Antibody changes at the surface of an HxlR family regulator

The target is an HxlR family transcriptional regulator from Hoylesella pleuritidis: MAEYSTCPVRQVISKFGNKWSILILYSLHTSERGILRFNELRLLIPDCSPKMLSATLKSLEQSHLIHREIYPVVPPKVEYSLTTTGHSLMPVIMALIEWADQHFDEIVTKKNF

The starting antibody Fv, numbered sequentially along each chain (H: marks heavy, L: light, and target residues have no prefix): VH: EVQLVESGGGLVQPGGSLRLSCAASGFSIRLYNMHWVRQAPGKGLEWVGLIRPFFGQIIYDPKFQDRATISADNSKNTAYLQMNSLRAEDTAVYYCARENLYSLDYWGQGTLVTVSS VL: DIQMTQSPSSLSASVGDRVTITCRASRDVNNYLNWYQQKPGKAPKVLIYYASNLYEGVPSRFSGSGSGTDYTLTISSLQPEDFATYYCLQLYYSPSTFGQGTKVEIK

A model of the two together, with the target as the first chain:
């Protein structure tokens, strides 16, 4: 058995350490009431395909970072929100986002020497 | 490090207009929801509105909807509150505040608007 | 609009006393409840966020509790510098709404 498969850091980071997960978490964090529906997330993250958005939301739910609530109305209403654990992650996510914003020119637009 | 500085207050006659500024340093305003809150002399705190830059969303308390405009200029790292058709009851200290982690964690010191005939 | 009702409106207490301030929301605000301290001529400062979390740098004598519609700020041992007006704020619904304030006077 490889030691890497049981590494807590590798396992935890893999659950949210990607562009779409970070954007979903940020979107929920800054939204009114901390609640968004699937179609609202599609509008906020239009470069994420519906299939990728759905898969990412499912992964975040399975990792207990977001909660998915289904209301039995017509049509069915599905809402996403942060769990207690998801809320506790947001200081780290916001720090990362702020760092990325501050270093955009260096990381993305600056030419190699 | 995080600082908010309001400016643009002063004496205005009824029916007049003012544009308040909220200059931010130590963070980028485009990443955070920014609120305007006012306090009339000797009174409590009253929420005016907010801008959510990620959503392109601006929300007002309905009593200000028809005469207030909130905006932001990311290149100047500054948020704005334009108030029109001012009345005596609009006399207040106007604060801007940053929303972060479920609270208004940093506030400016406020700018006084006095509306008198 | 969500009404936030604070009790009491004012109180006098001695240094070392336990002080309790309550805030009742007219609807469930899902723990999006803050407590702020404001001294005369100053901007408010956050003490408690998300109902029960102590903001960084705030003395541990402050604590928040409650859920749903009923929330409480407790000062376990009142200090002279705690003379101020305290506000609750709900950030769950728009418009966001403050309680009317509680003035705490030190005897």
């Amino acid at each position: 058995m490889a030691e890497y498969s049981t590494c807590p850091v590798r396992q935890v980071i893999s659950k949210f350490g990607n562009k779409w997960s970070i954007l979903i978490l940020y979107s929920l964090h800054t939204s009114e009431r901390g609640i968004l529906r699937f179609n609202e997330l599609r509008l906020l993250i239009p470069d994420c395909s519906p299939k990728m958005l759905s898969a990412t939301l499912k992964s975040l739910e399975q990792s207990h970072l977001i909660h998915r609530e289904i209301y039995p109305v017509v049509p069915p209403k599905v809402e996403y929100s942060l769990t207690t654990t998801g809320h506790s992650l947001m200081p780290v996510i916001m720090a990362l986002i702020e760092w990325a914003d501050q270093h955009f020119d260096e990381i993305v637009t600056k030419k190699n020497f | 490090e995080v600082q908010l500085v309001e400016s643009g207050g002063g004496l205005v006659q009824p029916g007049g207009s003012l544009r308040l500024s909220c200059a931010a340093s130590g963070f980028s305003i485009r990443l955070y929801n920014m609120h305007w809150v006012r306090q009339a002399p000797g009174k409590g705190l009253e929420w005016v509105g907010l801008i959510r830059p990620f959503f392109g969303q601006i929300i007002y308390d309905p009593k200000f909807q028809d005469r207030a405009t909130i905006s932001a200029d990311n290149s100047k790292n500054t948020a704005y509150l334009q108030m029109n058709s001012l009345r005596a009851e609009d006399t207040a200290v106007y604060y801007c505040a940053r929303e972060n982690l479920y609270s208004l964690d940093y506030w400016g010191q406020g700018t006084l608007v006095t509306v008198s005939s | 609009d969500i009404q936030m009702t604070q009790s009491p409106s004012s109180l006098s207490a001695s240094v070392g006393d336990r002080v309790t301030i309550t805030c009742r929301a007219s609807r469930d605000v899902n723990n999006y409840l803050n407590w702020y301290q404001q001294k005369p001529g100053k901007a408010p400062k956050v003490l408690i966020y998300y109902a029960s979390n102590l903001y960084e740098g705030v003395p541990s004598r402050f604590s928040g509790s409650g859920s749903g519609t009923d929330y409480t700020l407790t000062i376990s041992s009142l200090q002279p510098e705690d003379f101020a007006t305290y506000y609750c704020l709900q950030l769950y619904y728009s418009p966001s709404t403050f309680g009317q304030g509680t003035k705490v006077e030190i005897k």

All structures and binding outcomes here are computed predictions, with no experiment behind them.

The first candidate makes the change H:Y102R in CDR-H3, where the tyrosine rests against target residues H29 and H87 and hydrogen-bonds to both. The predicted binding outlook is neutral. Arginine gives up the histidines' side chains and bonds to the backbone of H29, S31 and E32, while L:Y32 gains a hydrogen bond to H87 and L:S94 one to E32. These bonds may offset the lost ring contacts. The starting design remains the template, the best so far and the base for further changes.

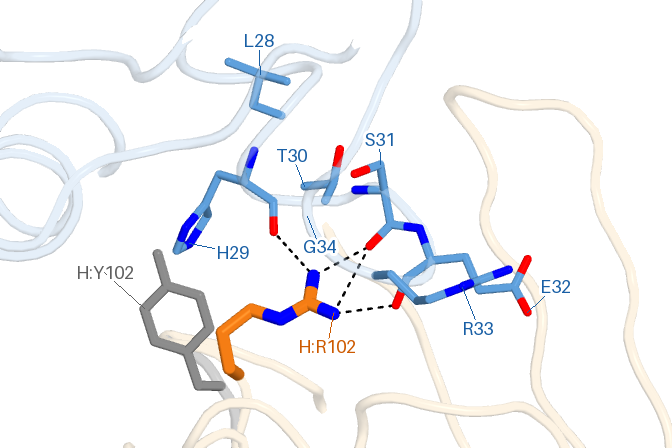
H:Y102R near target H29, S31 and E32, with the old side chain gray, the new one orange and the target's residues blue. Only one of the repeated predictions is pictured each time, with dashes for its possible hydrogen bonds; the discussion ignores those that don't recur across predictions.

The next candidate pairs H:R52K in CDR-H2 with L:Y50G in CDR-L2. The arginine lies against E32, and the tyrosine both packs and hydrogen-bonds with H87. The predicted outcome is a loss of binding. Lysine forms a salt bridge with E32 and bonds to the T30 backbone, but glycine makes no lasting contact, and H:L101 leaves M90. Uncovering H87 is a plausible cost, although either change could be responsible.

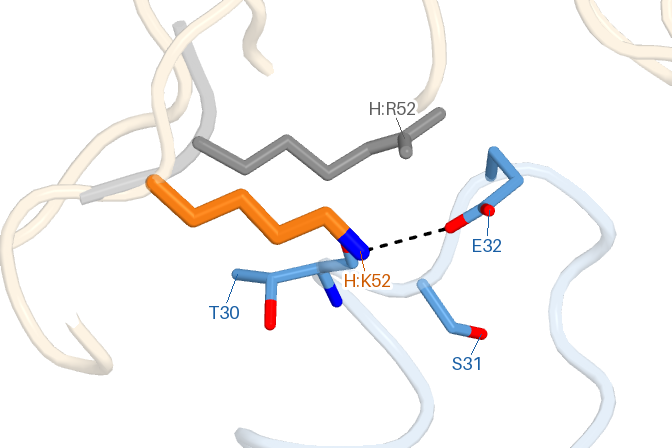
H:R52K beside target T30, S31 and E32.

H:L31F and H:Y102L come together. The CDR-H1 leucine sits against I97, E98 and D101 and bonds through its backbone to Y26, while the tyrosine engages H29 and H87. The takeaway is that predicted binding deteriorates sharply. No reliable pose emerges, so contacts cannot explain the result. Phenylalanine may crowd the helix, and leucine cannot supply the tyrosine's hydrogen bonds.

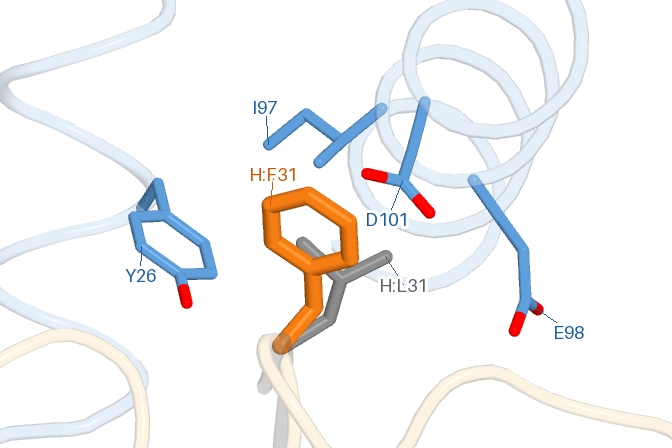
H:L31F overlaid on the template's pose, near target Y26, I97, E98 and D101.

Another candidate combines H:L31Q, replacing the same leucine, with L:Y32R in CDR-L1, where the tyrosine only grazes R33, G34 and H87. The pair seems to diminish predicted affinity greatly. Glutamine keeps the backbone bond to Y26 and adds another hydrogen bond there, but no longer packs against E98. The arginine bonds to the R33 backbone. A polar amide may be a poor partner for the hydrophobic I97, though the two changes are not separated here.

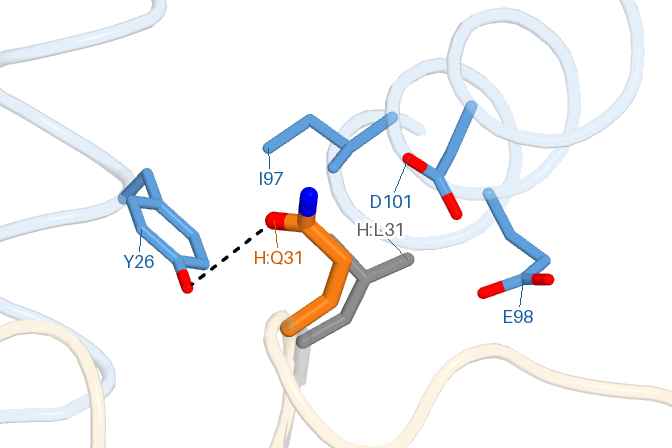
H:L31Q among target Y26, I97, E98 and D101.

H:L31I alone exchanges the leucine on I97, E98 and D101 for its isomer. The predicted outlook for binding is positive. Isoleucine keeps those partners and the backbone bond to Y26, and H:F54 now reaches L23. Branching closer to the backbone may seat the loop more snugly while preserving its hydrophobic character. This candidate becomes the template.

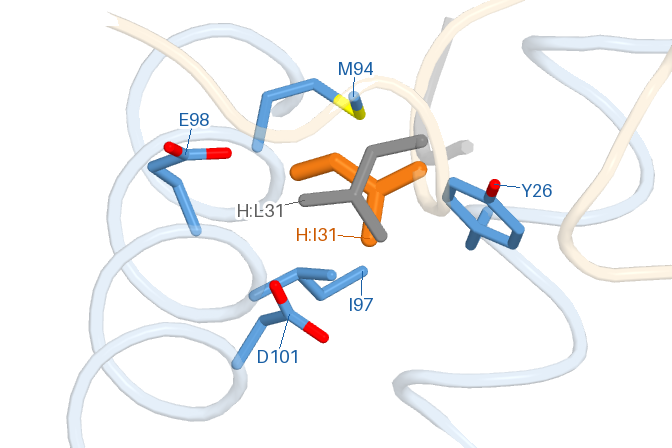
H:L31I with target Y26, M94, I97, E98 and D101.

H:Y102R is now made on this template, whose tyrosine lies against H29 and H87 and hydrogen-bonds to H87. The outcome is a large predicted loss of binding. Arginine bonds only to the S31 backbone, H:L101 loses M90, and the light chain gains nothing in return. The earlier tolerance of arginine probably depended on compensating bonds, which shows how the same change can fare differently in closely related designs.

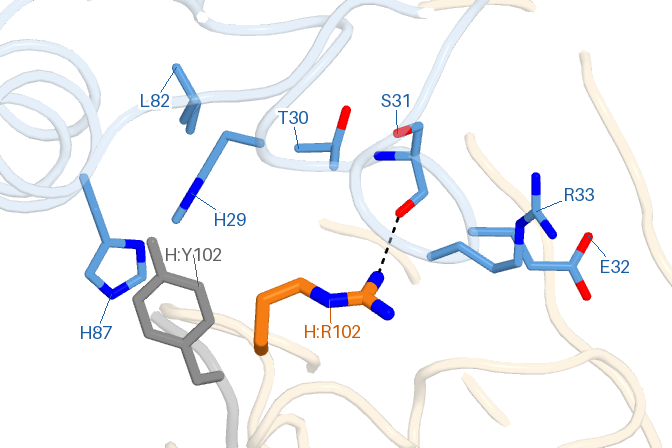
H:Y102R near target H29, S31 and H87.

In CDR-L3, L:S94T replaces a serine that has a backbone hydrogen bond with E32. Here the takeaway is that predicted binding holds steady. Threonine hydrogen-bonds to E32 and packs against it, but an extra methyl group apparently adds too little to matter. The template keeps its serine.

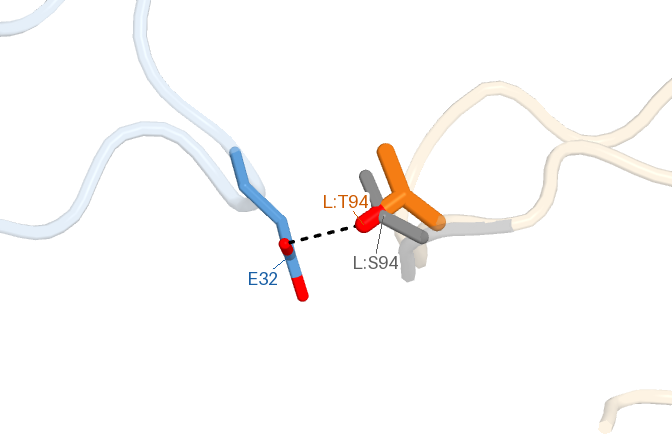
L:S94T beside target E32.

H:I31P is paired with L:Y92M. The isoleucine contacts Y26, I97, E98 and D101, and the CDR-L3 tyrosine lies along R33, their backbones joined by a hydrogen bond. In the model, these changes weaken affinity. Proline retains Y26, I97 and E98 but loses D101, and methionine stays against R33 without the backbone bond. H:Y32 gains packing on E98, and H:R52 gains bonds to S27 and T30. The losses presumably outweigh these gains, but neither change can be singled out.

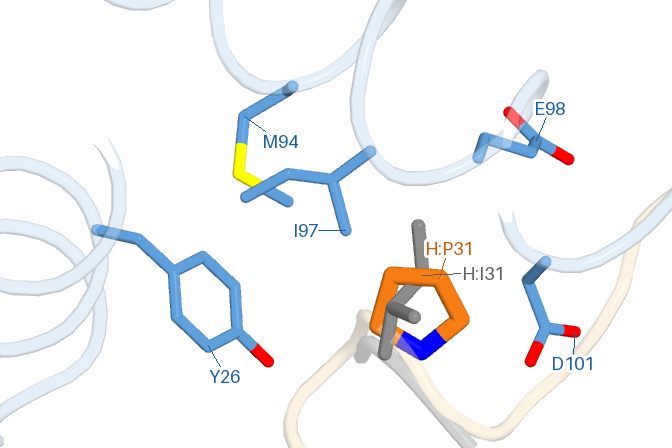
H:I31P with target Y26, I97, E98 and D101.

L:Y92E puts a negative charge in place of the tyrosine that lies along R33. The computed binding outlook is strongly negative, and the complex has no dependable pose. Glutamate might look like a natural partner for arginine, but a ring offers broad contact with both its hydrocarbon stem and its flat charged tip. That surface may matter more than an opposite charge, though no contacts are available to confirm it.

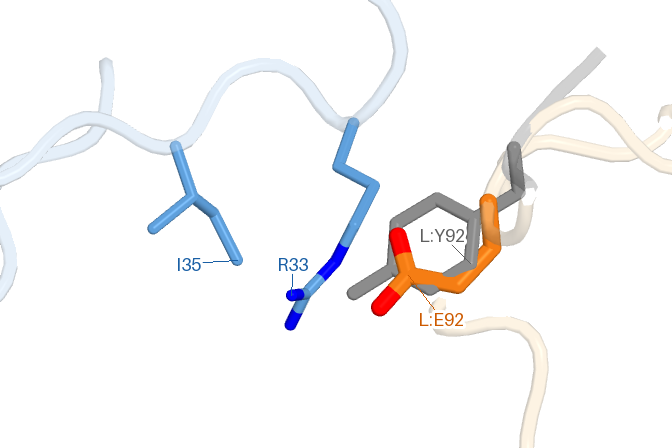
L:Y92E near target R33 and I35.

H:S28Y enlarges a CDR-H1 serine that hydrogen-bonds to D101. The predicted outcome is no real change in binding. Tyrosine trades that bond for packing against Q102, and H:R52 settles against T30. The position seems to have room to spare, and the serine's bond appears replaceable. The change is not carried forward.

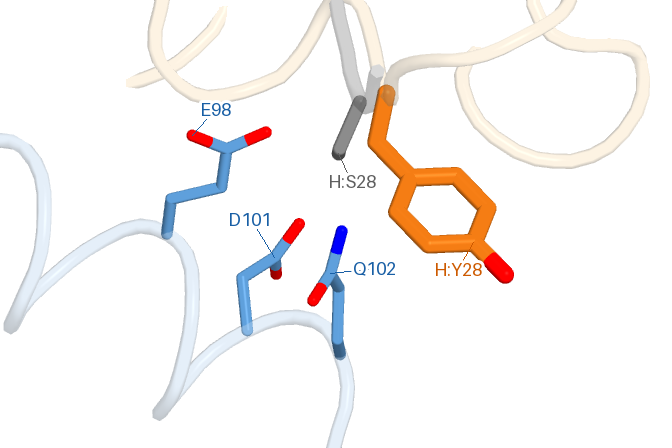
H:S28Y near target E98, D101 and Q102.

H:N33W replaces the CDR-H1 asparagine that hydrogen-bonds to the T30 backbone. The takeaway is a steep fall in predicted binding, with no trustworthy placement of the antibody. A small amide can approach the target's main chain closely, whereas the much larger indole probably cannot fit in the same space.

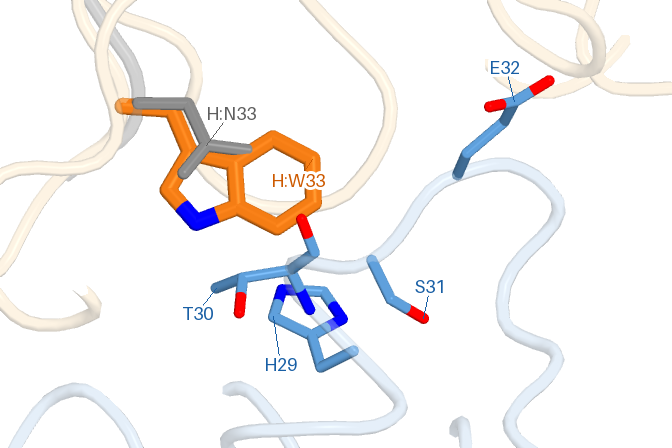
H:N33W overlaid on the template's pose, near target H29, T30, S31 and E32.

L:Y32R is next made alone, replacing the tyrosine that brushes R33, G34 and H87. It seems to leave predicted affinity intact and is not retained. Arginine makes only glancing contact with R33 and H87, as suits a peripheral position. This points to H:L31Q as the likelier cause of the earlier pair's large loss, although the template then was different.

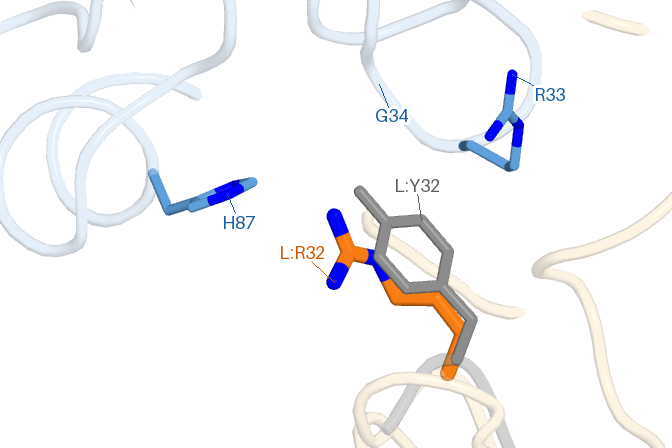
L:Y32R near target R33, G34 and H87.

H:Y102N substitutes a short polar side chain for the ring on H29 and H87. The predicted binding outlook is negative. Asparagine hardly reaches either histidine, and although L:Y32 gains packing on R33, H:F54 loses L23. Hydrogen-bonding ability seems insufficient without the tyrosine's length and flat surface.

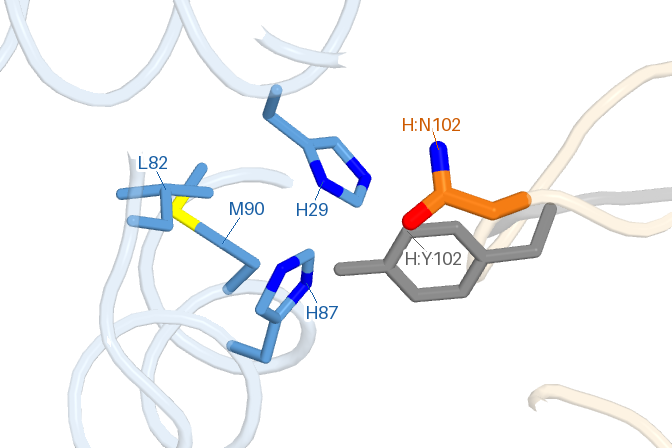
H:Y102N near target H29, H87 and M90.

A further candidate joins H:Q57T in CDR-H2 with H:Y102R. The glutamine just skims L44, while the tyrosine holds both histidines. The outcome is a large loss of predicted binding. Threonine has no persistent contact, and arginine again bonds only to the S31 backbone. Also gone are the H:R30 salt bridge to D101, the H:L101 contact with M90 and the L:Y92 backbone bond to R33. H:Y102R alone is very costly on this template, so it could account for the result.

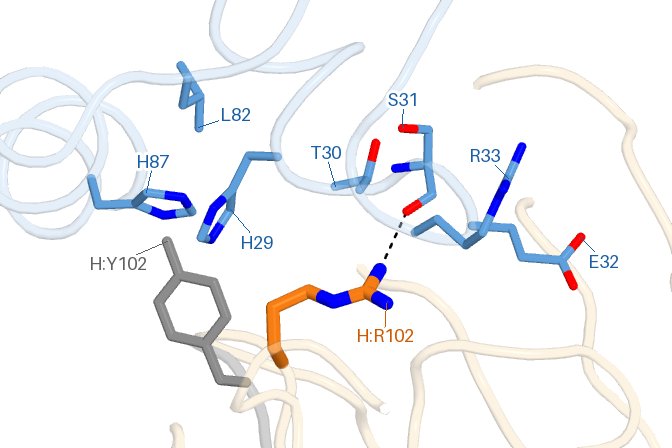
H:Y102R near target H29, S31, R33 and H87.

H:S28G removes the serine side chain that bonds to D101. The takeaway is that predicted binding improves, and this candidate becomes the template. Glycine makes only faint contact with D101, so the contacts do not explain the gain. Its greater backbone freedom may let CDR-H1 settle more comfortably. As with tyrosine here, the serine's hydrogen bond appears dispensable.

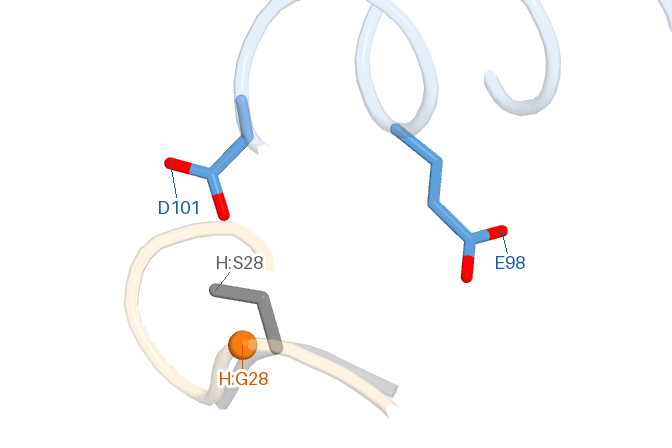
H:S28G near target E98 and D101.

H:R52K is then combined with L:Y92F. In this template the arginine bonds to the T30 backbone, and the tyrosine has its packing and backbone bond with R33. Together the changes seem to diminish predicted affinity. Lysine keeps the T30 bond and adds a salt bridge to E32, while phenylalanine preserves both interactions with R33, so the contacts offer no clear cause. Lysine appears in both this pair and an earlier losing one, which casts suspicion on it without isolating its effect.

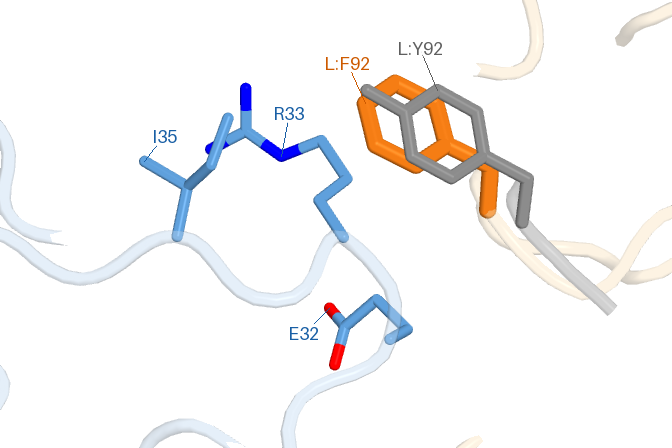
L:Y92F beside target E32, R33 and I35.

H:N33T and H:R52Y replace two residues that each hydrogen-bond to the T30 backbone. The modelled outlook for binding is negative. Threonine falls out of regular contact, and tyrosine packs against T30 while bonding to the E32 backbone instead. Nearby, H:F54 loses L23, and H:F55 loses Y26 and S27. Giving up the T30 bonds, or adding a bulky ring, may shift CDR-H2 away from the helix.

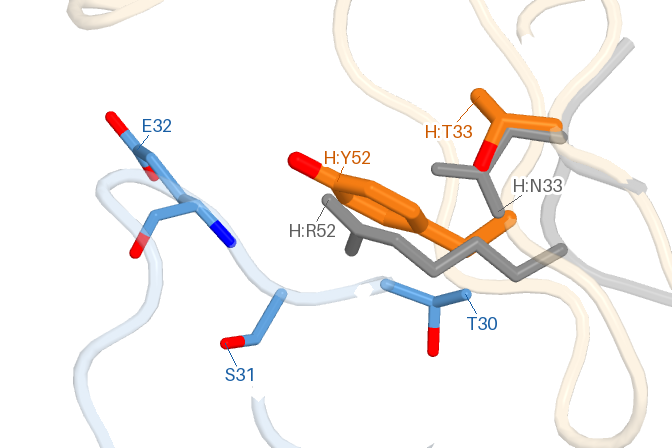
H:R52Y and H:N33T beside target T30, S31 and E32.

H:Y32F is paired with L:S94F. The CDR-H1 tyrosine rests on M94 and hydrogen-bonds to E98, and the serine now only brushes E32. The predicted outcome is a gain in binding, and both changes are kept. H:F32 packs against M94 and E98, while L:F94 packs against E32 and has a backbone bond with it. H:R52 also gains hydrogen bonds to T30, S31 and the S27 backbone. Closer packing may more than repay the lost hydroxyl bond, but the credit belongs to the pair.

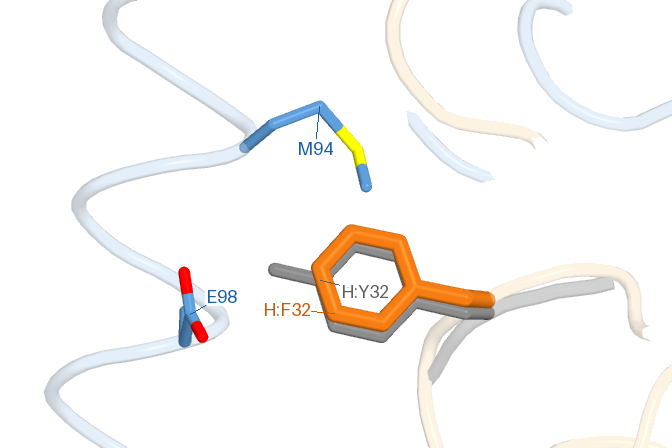
H:Y32F against target M94 and E98.

This candidate is the best overall. It carries H:S28G, H:L31I, H:Y32F and L:S94F, has a confidently modelled interface, and is predicted to bind far better than the starting design: VH: EVQLVESGGGLVQPGGSLRLSCAASGFGIRIFNMHWVRQAPGKGLEWVGLIRPFFGQIIYDPKFQDRATISADNSKNTAYLQMNSLRAEDTAVYYCARENLYSLDYWGQGTLVTVSS VL: DIQMTQSPSSLSASVGDRVTITCRASRDVNNYLNWYQQKPGKAPKVLIYYASNLYEGVPSRFSGSGSGTDYTLTISSLQPEDFATYYCLQLYYFPSTFGQGTKVEIK

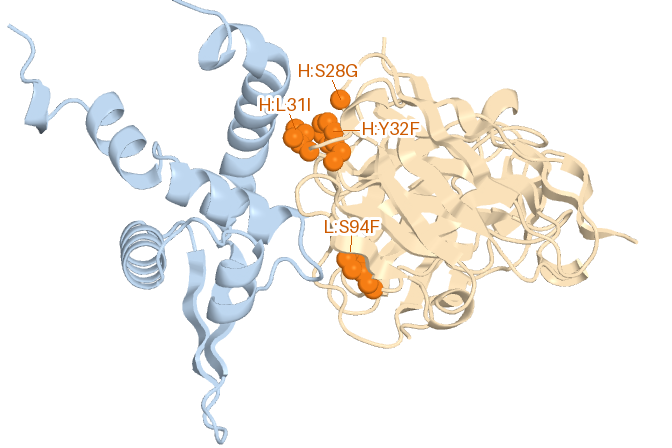
The whole final complex, with the target pale blue, the binder pale orange and the side chains that differ from the start as orange spheres.

Against this target, the predictions favor hydrophobic cover for the helices. Isoleucine suits H:31, against Y26, I97, E98 and D101, and phenylalanine at H:32 covers M94 and E98. H:F54 and H:F55 span L23, Y26, S27 and L44, while H:L101 lies on M90, P91 and M94. H:R30 adds a salt bridge to D101, although that residue and the last three were never varied. H:102 is best left as tyrosine, with the reach to pack against both histidines and bond to H87.

Around T30 and the following loop, the predictions favor a compact asparagine at H:33 and an arginine at H:52 for hydrogen bonding, with aromatic rings at L:92, L:93 and L:94 along R33 and E32. Glycine is preferred at H:28, and L:32 tolerates arginine. The changes to avoid are great bulk at H:33, an acid at L:92 and loss of the ring at H:102. Phenylalanine, glutamine or proline at H:31, replacement of H:R52 and removal of the L:Y50 side chain also warrant caution, though they appear only in pairs. A new salt bridge or hydrogen bond is no assurance of better predicted binding, particularly when it comes at the expense of packing.